# Single-residue replacements in an antibody Fv against a DksA/TraR zinc finger protein

The target was a zinc finger DksA/TraR C4-type domain-containing protein from Burkholderiales.

Target sequence: MRSLLRHRLDDLERRLLDMSQTIDVLLRESAGDSASGWTARDSVPRSRTVETALSEVRTALARFEDGSYGLCGTCGAPIEPERLASRPQVLRCRFCEQQG

Starting Fv, with each chain numbered sequentially: VH: QVQLQQSGAELVRPGTSVKVSCKASGYTFTKYPMQWIKQRPGQGLEWIGVILTGNGGTDYNANFKGKATLTADKSSSIVYMQLSSLTSDDSAVYFCARALQPHTLIFVYWGQGTTLTVSS VL: DVVMTQTPLSLPVSLGDQASISCSSSQSLLYLDTMNFLHWYLQKPGQSPKLLIYKASNRFSGVPDRFSGSGSGTYFTLKISRVEAEDLGVYFCSQTLTLHVTFGGGTKLEIK

This is the structural model for those sequences.
Amino acid sequence: MRSLLRHRLDDLERRLLDMSQTIDVLLRESAGDSASGWTARDSVPRSRTVETALSEVRTALARFEDGSYGLCGTCGAPIEPERLASRPQVLRCRFCEQQG
Amino acid sequence: QVQLQQSGAELVRPGTSVKVSCKASGYTFTKYPMQWIKQRPGQGLEWIGVILTGNGGTDYNANFKGKATLTADKSSSIVYMQLSSLTSDDSAVYFCARALQPHTLIFVYWGQGTTLTVSS
Amino acid sequence: DVVMTQTPLSLPVSLGDQASISCSSSQSLLYLDTMNFLHWYLQKPGQSPKLLIYKASNRFSGVPDRFSGSGSGTYFTLKISRVEAEDLGVYFCSQTLTLHVTFGGGTKLEIK
Repeated sequence: MRSLLRHRLDDLERRLLDMSQTIDVLLRESAGDSASGWTARDSVPRSRTVETALSEVRTALARFEDGSYGLCGTCGAPIEPERLASRPQVLRCRFCEQQG
Repeated sequence: QVQLQQSGAELVRPGTSVKVSCKASGYTFTKYPMQWIKQRPGQGLEWIGVILTGNGGTDYNANFKGKATLTADKSSSIVYMQLSSLTSDDSAVYFCARALQPHTLIFVYWGQGTTLTVSS
Repeated sequence: DVVMTQTPLSLPVSLGDQASISCSSSQSLLYLDTMNFLHWYLQKPGQSPKLLIYKASNRFSGVPDRFSGSGSGTYFTLKISRVEAEDLGVYFCSQTLTLHVTFGGGTKLEIK
């Protein structure tokens, strides 16, 4: 389980980096052509979403390095295994997410 | 130096309520959840519940829902536990406890305990 | 909730003896196939519990090396290789696989 989750995080990081680079290329091309601003504008919310997702994945990977992966960052309880199975980058347990 | 100082012993009648305090010092109060644990004489330890001191969120052992209420006062760094509708089964020593790190449930810091006696 | 069962309830020993205390759980405490969320505490009379062993086998800082923990999954053992007077008291196992912490019923280590 743990090694599979690490592999999925590594793959997700790679895919998010590829998406981020693609968005950067699109933004540079749109800056030179303001008539196509809708395409660049449509990419900006996805760029922020990709950056947030990448930050979560990198935090989860750092937790593998310090031995805390799978633990809720707020309360310290183990995160529900089914949540990790579906979203290996999740950083908090259900209880703490519901509290805000 | 982390310290958890609990309020003194209580002798109360059945059917009343009591409020036990746990004053924290030596650390950033809002970064660490506070746990409460019950120990009846000659018996084991029973987890009561937790309070997230940063936002006031709580979770309770099913056996203590409706019995125990945890609150926190950030300005004074005190957690309170209120026990209601007291019976002789509530006679115990009550501990507050904190983990070594926020992201662990390994309790290293314990209050000295508060003895509650419910006398009929 | 995870039910924790300790055996024996009372363990009379002579000083210098080896002691062994067992703890079992109603479900596996092995998390993500790597970590067991099982911990051991010692409580001396009139005192709060003190951490001895965390995650099945790790001695906490300042705990003498005559204490060792072992086991995985649903069955765990605490051993004391040579009992000293300061080791007497009640030992508790604890699981923290969930936020709802549960404890074993305790094992009283006492002089026979």

All structures and all changes in binding described here came from computation, and none was measured.

## 1. Heavy-chain L105Y

The heavy-chain replacement L105Y, in CDR-H3, was predicted to destabilize the complex. In the parent, L105 lay against G76 and A77 in a loop of the target. The variant could not be placed reliably on the target, so the contacts of the tyrosine were unknown. Its larger, stiffer ring may have been hard to accommodate in this particular parent, which was retained.

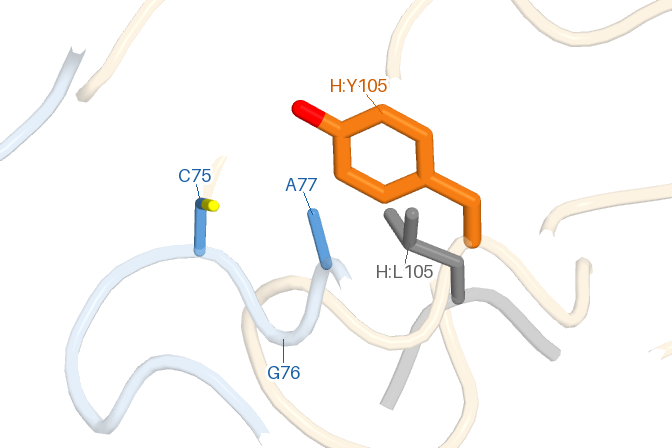
Heavy-chain L105Y overlaid on the parent's pose near target C75, G76 and A77, with the old side chain in gray, the new one in orange and target residues in blue. In every panel, a dashed line is a polar contact in that particular model; the discussion ignores those that don't recur across predictions.

## 2. Light-chain D33T

Light-chain D33T, in CDR-L1, left predicted affinity about the same. The aspartate had formed a hydrogen bond to the backbone of target M1, whereas the threonine made no persistent contact. A bond to a chain terminus, which is often mobile and exposed to water, may have been worth little. The parent kept D33.

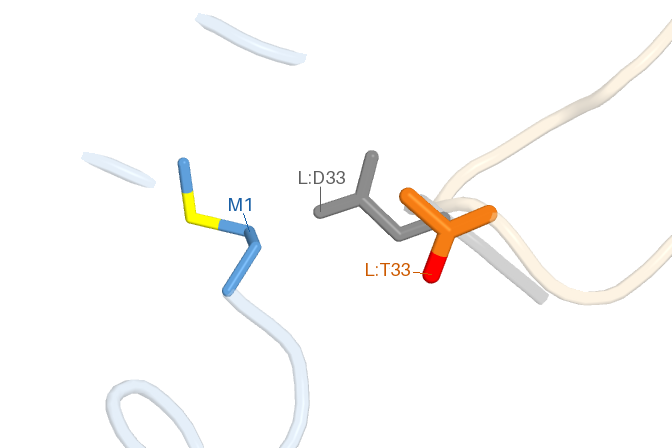
Light-chain D33T beside target M1.

## 3. Light-chain L32N

Predicted affinity fell with light-chain L32N. This CDR-L1 leucine had rested on target Y69 and L84, an aromatic and an aliphatic side chain well suited to a nonpolar partner. No dependable binding mode emerged for the variant. Asparagine is similar in size but polar, and it probably could not repay the cost of shedding water against such a surface. L32 was kept.

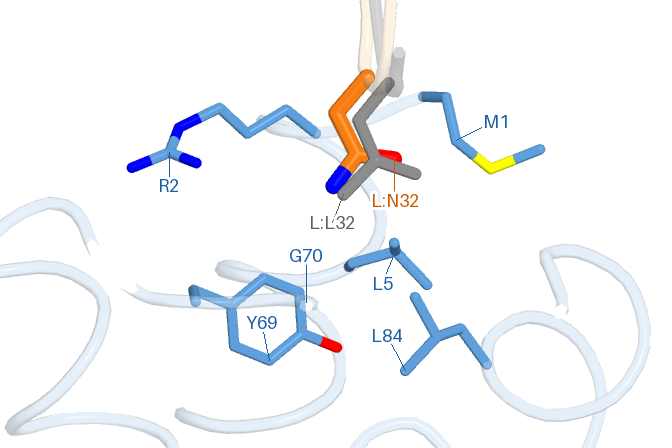
Light-chain L32N superimposed on the parent's pose, with target M1, R2, L5, Y69, G70 and L84.

## 4. Heavy-chain H103F

Heavy-chain H103F, in CDR-H3, was predicted to be damaging. The histidine had only grazed target S68, L71, C72, G73 and G76, and the position of the variant on the target was uncertain. A bulky, rigid ring without polar atoms may have fitted poorly along this stretch of loop, although no modelled contacts were available to confirm that. The replacement was discarded.

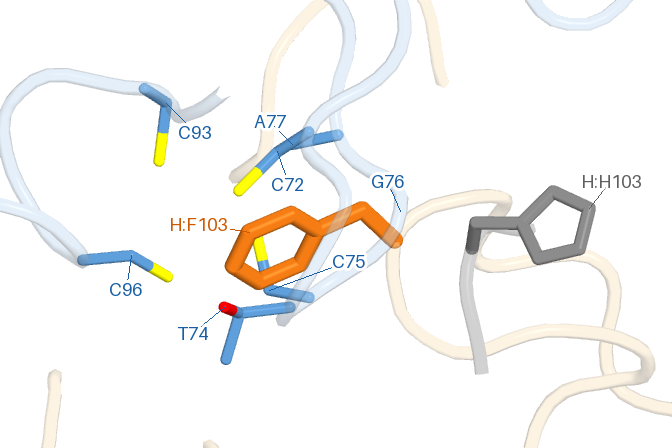
Heavy-chain H103F laid over the parent's pose, with target C72, T74, C75, G76, A77, C93 and C96.

## 5. Light-chain Y31W

Replacing light-chain Y31 with tryptophan lowered predicted affinity. In the parent, this CDR-L1 tyrosine hydrogen-bonded to the backbone of target G70 and I79 while lying against G70 and P78. The Y31W variant yielded no trustworthy arrangement of the complex. Tryptophan is also aromatic, but its fused rings may have been too wide for the site or may have pointed its NH away from the target backbone. Y31 remained.

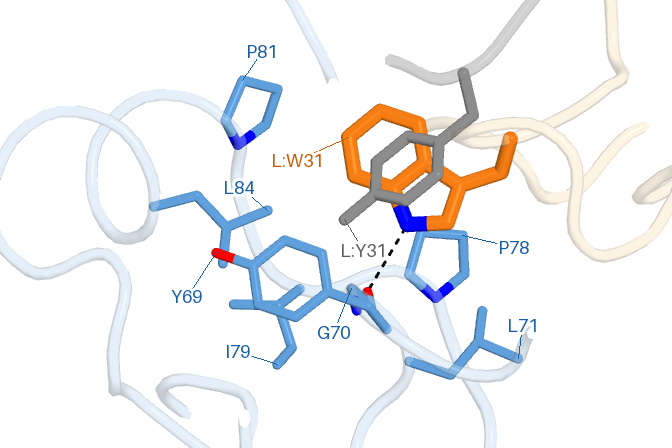
Light-chain Y31W among target Y69, G70, L71, P78, I79, P81 and L84.

## 6. Light-chain T34D

Predicted affinity rose with light-chain T34D, in CDR-L1. The threonine had simply touched the helical target residue R2. The aspartate preserved that contact and added a salt bridge, and this pairing of opposite charges was the most direct explanation for the gain.

Other contacts also shifted. Heavy-chain H103 gained a hydrogen bond to target S68, light-chain L32 reached target M1, and light-chain K55 bonded to the backbone of target G67. Heavy-chain P102 lost its backbone hydrogen bond with target G76. The variant became the new parent.

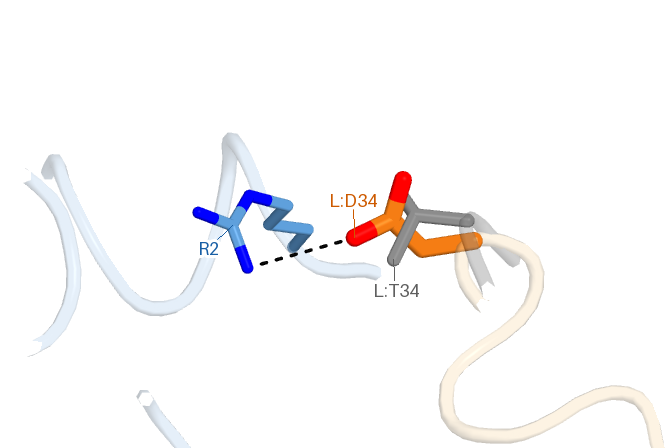
Light-chain T34D next to target R2.

## 7. Heavy-chain H103R

Heavy-chain H103R was predicted to stabilize the complex. In the parent, the histidine hydrogen-bonded to target S68 and contacted S68 and G73. Arginine maintained these interactions and extended to a target helix, where it formed a salt bridge with D66 and lay against R63, despite the nearby like charge.

A long, flexible side chain thus appeared to suit the site, though the separate contributions of reach and charge could not be judged from this variant. Elsewhere, heavy-chain P33 came into contact with target C75, and light-chain K55 lost its bond to target G67. R103 was carried forward with light-chain D34.

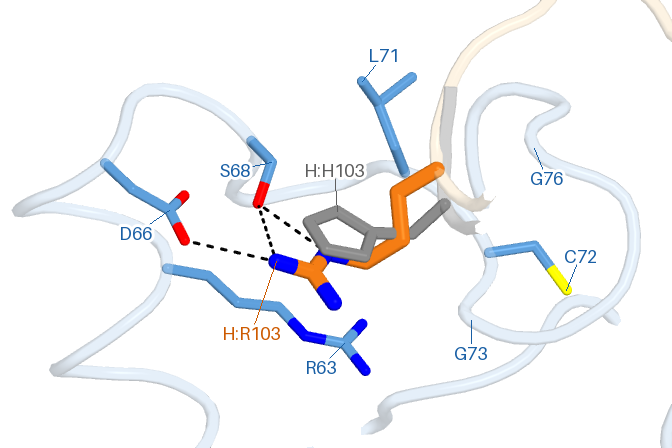
Heavy-chain H103R with target R63, D66, S68, L71, C72, G73 and G76.

## 8. Heavy-chain A99Q

The CDR-H3 replacement A99Q was predicted to be advantageous. The alanine had made no lasting contact with the target, whereas the longer glutamine reached the backbone of C75 and formed a hydrogen bond. An amide side chain is a natural partner for the exposed peptide groups of a loop.

Heavy-chain P102 also regained its backbone hydrogen bond with target G76, and heavy-chain L105 formed one with the same residue, while heavy-chain L52 lost a contact with target C75. The glutamine may therefore have helped to seat CDR-H3 along the target loop. This variant was adopted as the parent.

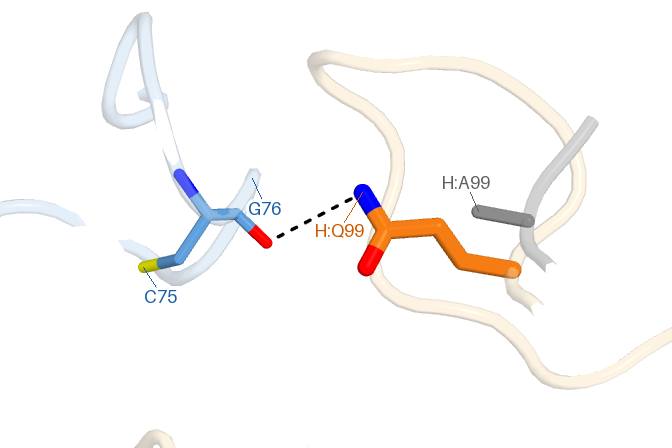
Heavy-chain A99Q near target C75 and G76.

## 9. Heavy-chain L105Y

Introduced into the updated parent, heavy-chain L105Y was predicted to be tolerated, with little change in affinity. Tyrosine covered target G76 and A77 as leucine had, but the backbone hydrogen bond from this position to G76 was lost. Light-chain L97 gained a contact with target P78, while light-chain L99 lost contact with target C75 and A77.

The same replacement had been unfavorable in variant 1, so its effect depended on the rest of the binder. The interactions acquired since then may have held the complex together well enough to accommodate the ring. With no predicted gain, L105 stayed.

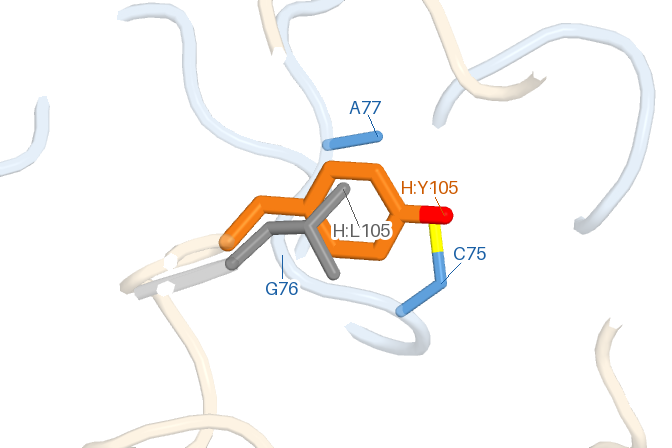
Heavy-chain L105Y alongside target C75, G76 and A77.

## 10. Light-chain D33G

Light-chain D33G had no appreciable effect on predicted affinity. The aspartate in this parent leaned against target M1. Glycine gave up that contact, and the neighboring light-chain L32 gained one with target R2. Together with D33T, the result suggested that this side chain contributed little, unlike the adjacent light-chain L32 and D34. The parent was unchanged.

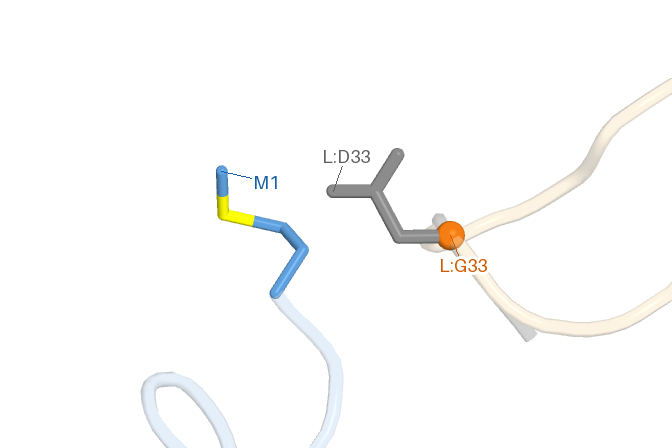
Light-chain D33G in the vicinity of target M1.

## 11. Light-chain Y31H

Predicted affinity held roughly steady with light-chain Y31H. The parent's tyrosine contacted target G70, P78 and P81 and hydrogen-bonded to the backbone of G70 and I79. Histidine lay against the same residues and kept the bond to I79, but not the bond to G70.

Flat rings pack well against proline and glycine, and a compact ring with a polar group apparently met the needs of this site where the larger tryptophan had not. The bond to G70 seemed dispensable. Y31 was retained because histidine offered no predicted advantage.

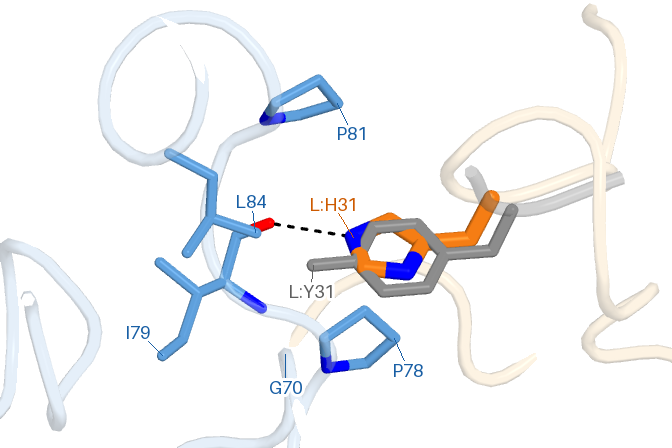
Light-chain Y31H with target G70, P78, I79, P81 and L84.

## 12. Heavy-chain R103M

Heavy-chain R103M was predicted to be tolerated, leaving affinity near that of the parent. Methionine contacted target R63, L71 and G73 but lacked the arginine's salt bridge with D66 and hydrogen bond to S68. Heavy-chain L105 also lost its backbone bond with target G76.

The salt bridge was therefore not essential in the model. Its loss may have been offset by relief of the repulsion from R63 and by nonpolar contact with L71. What arginine and methionine shared, and histidine and phenylalanine lacked, was a long, flexible chain. The parent kept R103.

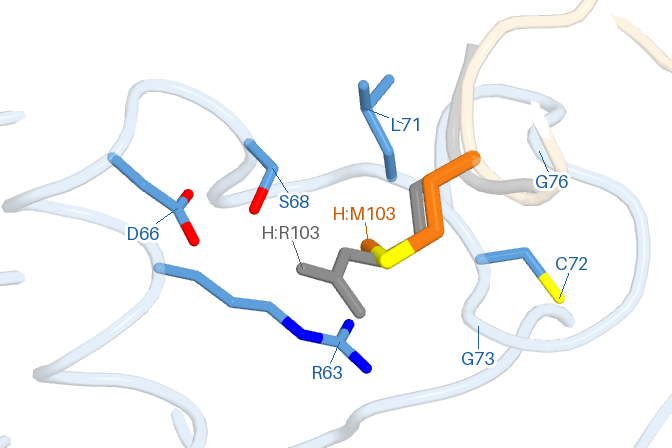
Heavy-chain R103M amid target R63, D66, S68, L71, C72, G73 and G76.

## 13. Light-chain Y31G

With light-chain Y31G, predicted affinity fell sharply. Glycine removed the ring that had covered target G70, P78 and P81, along with the hydroxyl available for bonding to the backbone of G70 and I79. The modelling no longer settled on a credible complex. Given that histidine had been tolerated, the likely cause was the loss of a well-fitting polar ring, perhaps compounded by greater flexibility in CDR-L1. The variant was rejected.

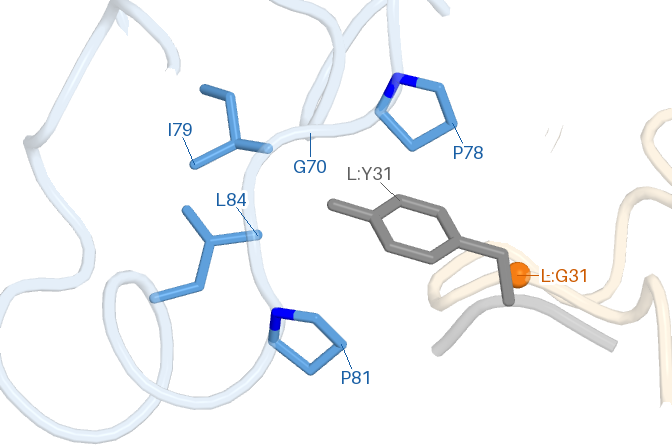
Light-chain Y31G with target G70, P78, I79, P81 and L84.

## 14. Heavy-chain T104V

Heavy-chain T104V, in CDR-H3, was predicted neither to stabilize nor to destabilize the complex noticeably. Threonine and valine each only brushed target G76. Heavy-chain L105 lost its backbone bond with G76, and light-chain D33 lost contact with target M1. Exchanging a hydroxyl for a methyl group preserved the side chain's shape and probably mattered little at so marginal a contact. T104 was kept.

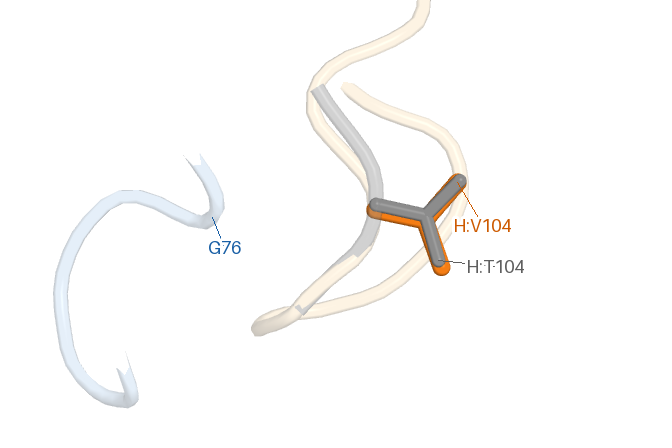
Heavy-chain T104V close to target G76.

## 15. Heavy-chain L105V

Predicted affinity was essentially unchanged by heavy-chain L105V. The shorter valine still rested on target G76 and A77, although neither it nor heavy-chain P102 kept a backbone hydrogen bond with G76. Heavy-chain L52 gained contact with target C75, heavy-chain R103 with C72 and light-chain L97 with P78, while light-chain L99 lost C75 and A77.

These changes may have balanced one another. In this parent, leucine, tyrosine and valine all covered the same small patch with similar predicted results, and L105 was retained.

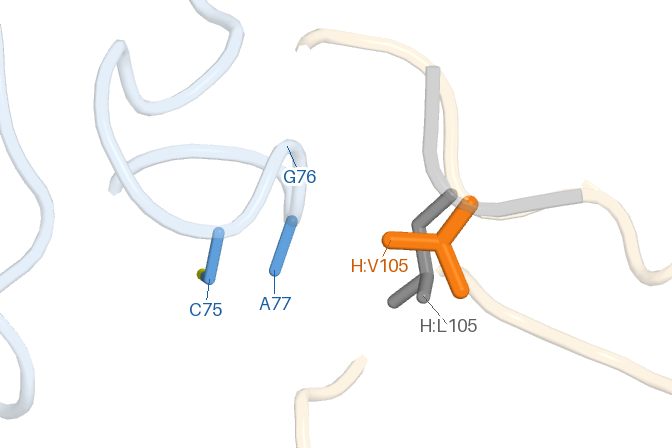
Heavy-chain L105V by target C75, G76 and A77.

## Final design

The best design was variant 8, which combined light-chain T34D with heavy-chain H103R and A99Q. Its predicted affinity was far higher than that of the starting Fv, and its interface was modelled with moderate confidence.

Final sequence: VH: QVQLQQSGAELVRPGTSVKVSCKASGYTFTKYPMQWIKQRPGQGLEWIGVILTGNGGTDYNANFKGKATLTADKSSSIVYMQLSSLTSDDSAVYFCARQLQPRTLIFVYWGQGTTLTVSS VL: DVVMTQTPLSLPVSLGDQASISCSSSQSLLYLDDMNFLHWYLQKPGQSPKLLIYKASNRFSGVPDRFSGSGSGTYFTLKISRVEAEDLGVYFCSQTLTLHVTFGGGTKLEIK

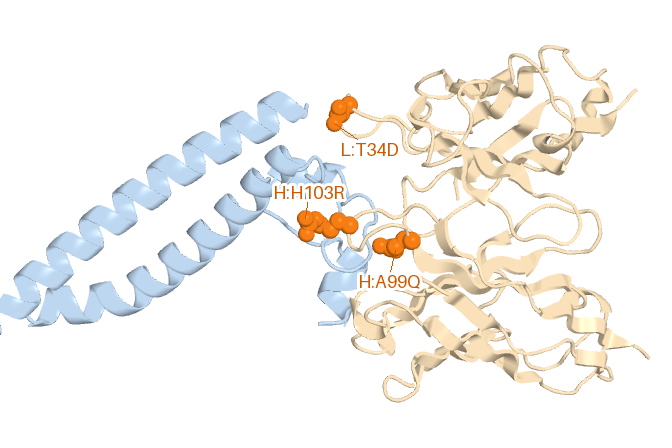
The whole final complex, with the target in pale blue, the binder in pale orange and the side chains that differ from the start as orange spheres.

## What the predictions favored

The interface centered on the target loop from S68 to I79 and its flanking helices. On the light chain, the predictions favored a polar ring, tyrosine or histidine, at position 31 against target G70, P78 and P81 and the backbone of I79. They also favored leucine at position 32 against target Y69 and L84, and an acidic side chain at position 34 opposite target R2.

On the heavy chain, they favored glutamine at position 99 to reach the backbone of target C75, and a long, flexible arginine or methionine at position 103 near target R63 and G73. Heavy-chain L52 and D59 and light-chain L99 contacted target F95, and light-chain F37 covered target L71 and P78, but these positions were never varied.

Light-chain position 33 and heavy-chain positions 104 and 105 accepted replacements without predicted gain, although tyrosine at 105 was tolerated only in the improved parent. The choices to avoid, according to the predictions, were tryptophan and especially glycine at light-chain position 31, polar asparagine at light-chain position 32, and phenylalanine at heavy-chain position 103.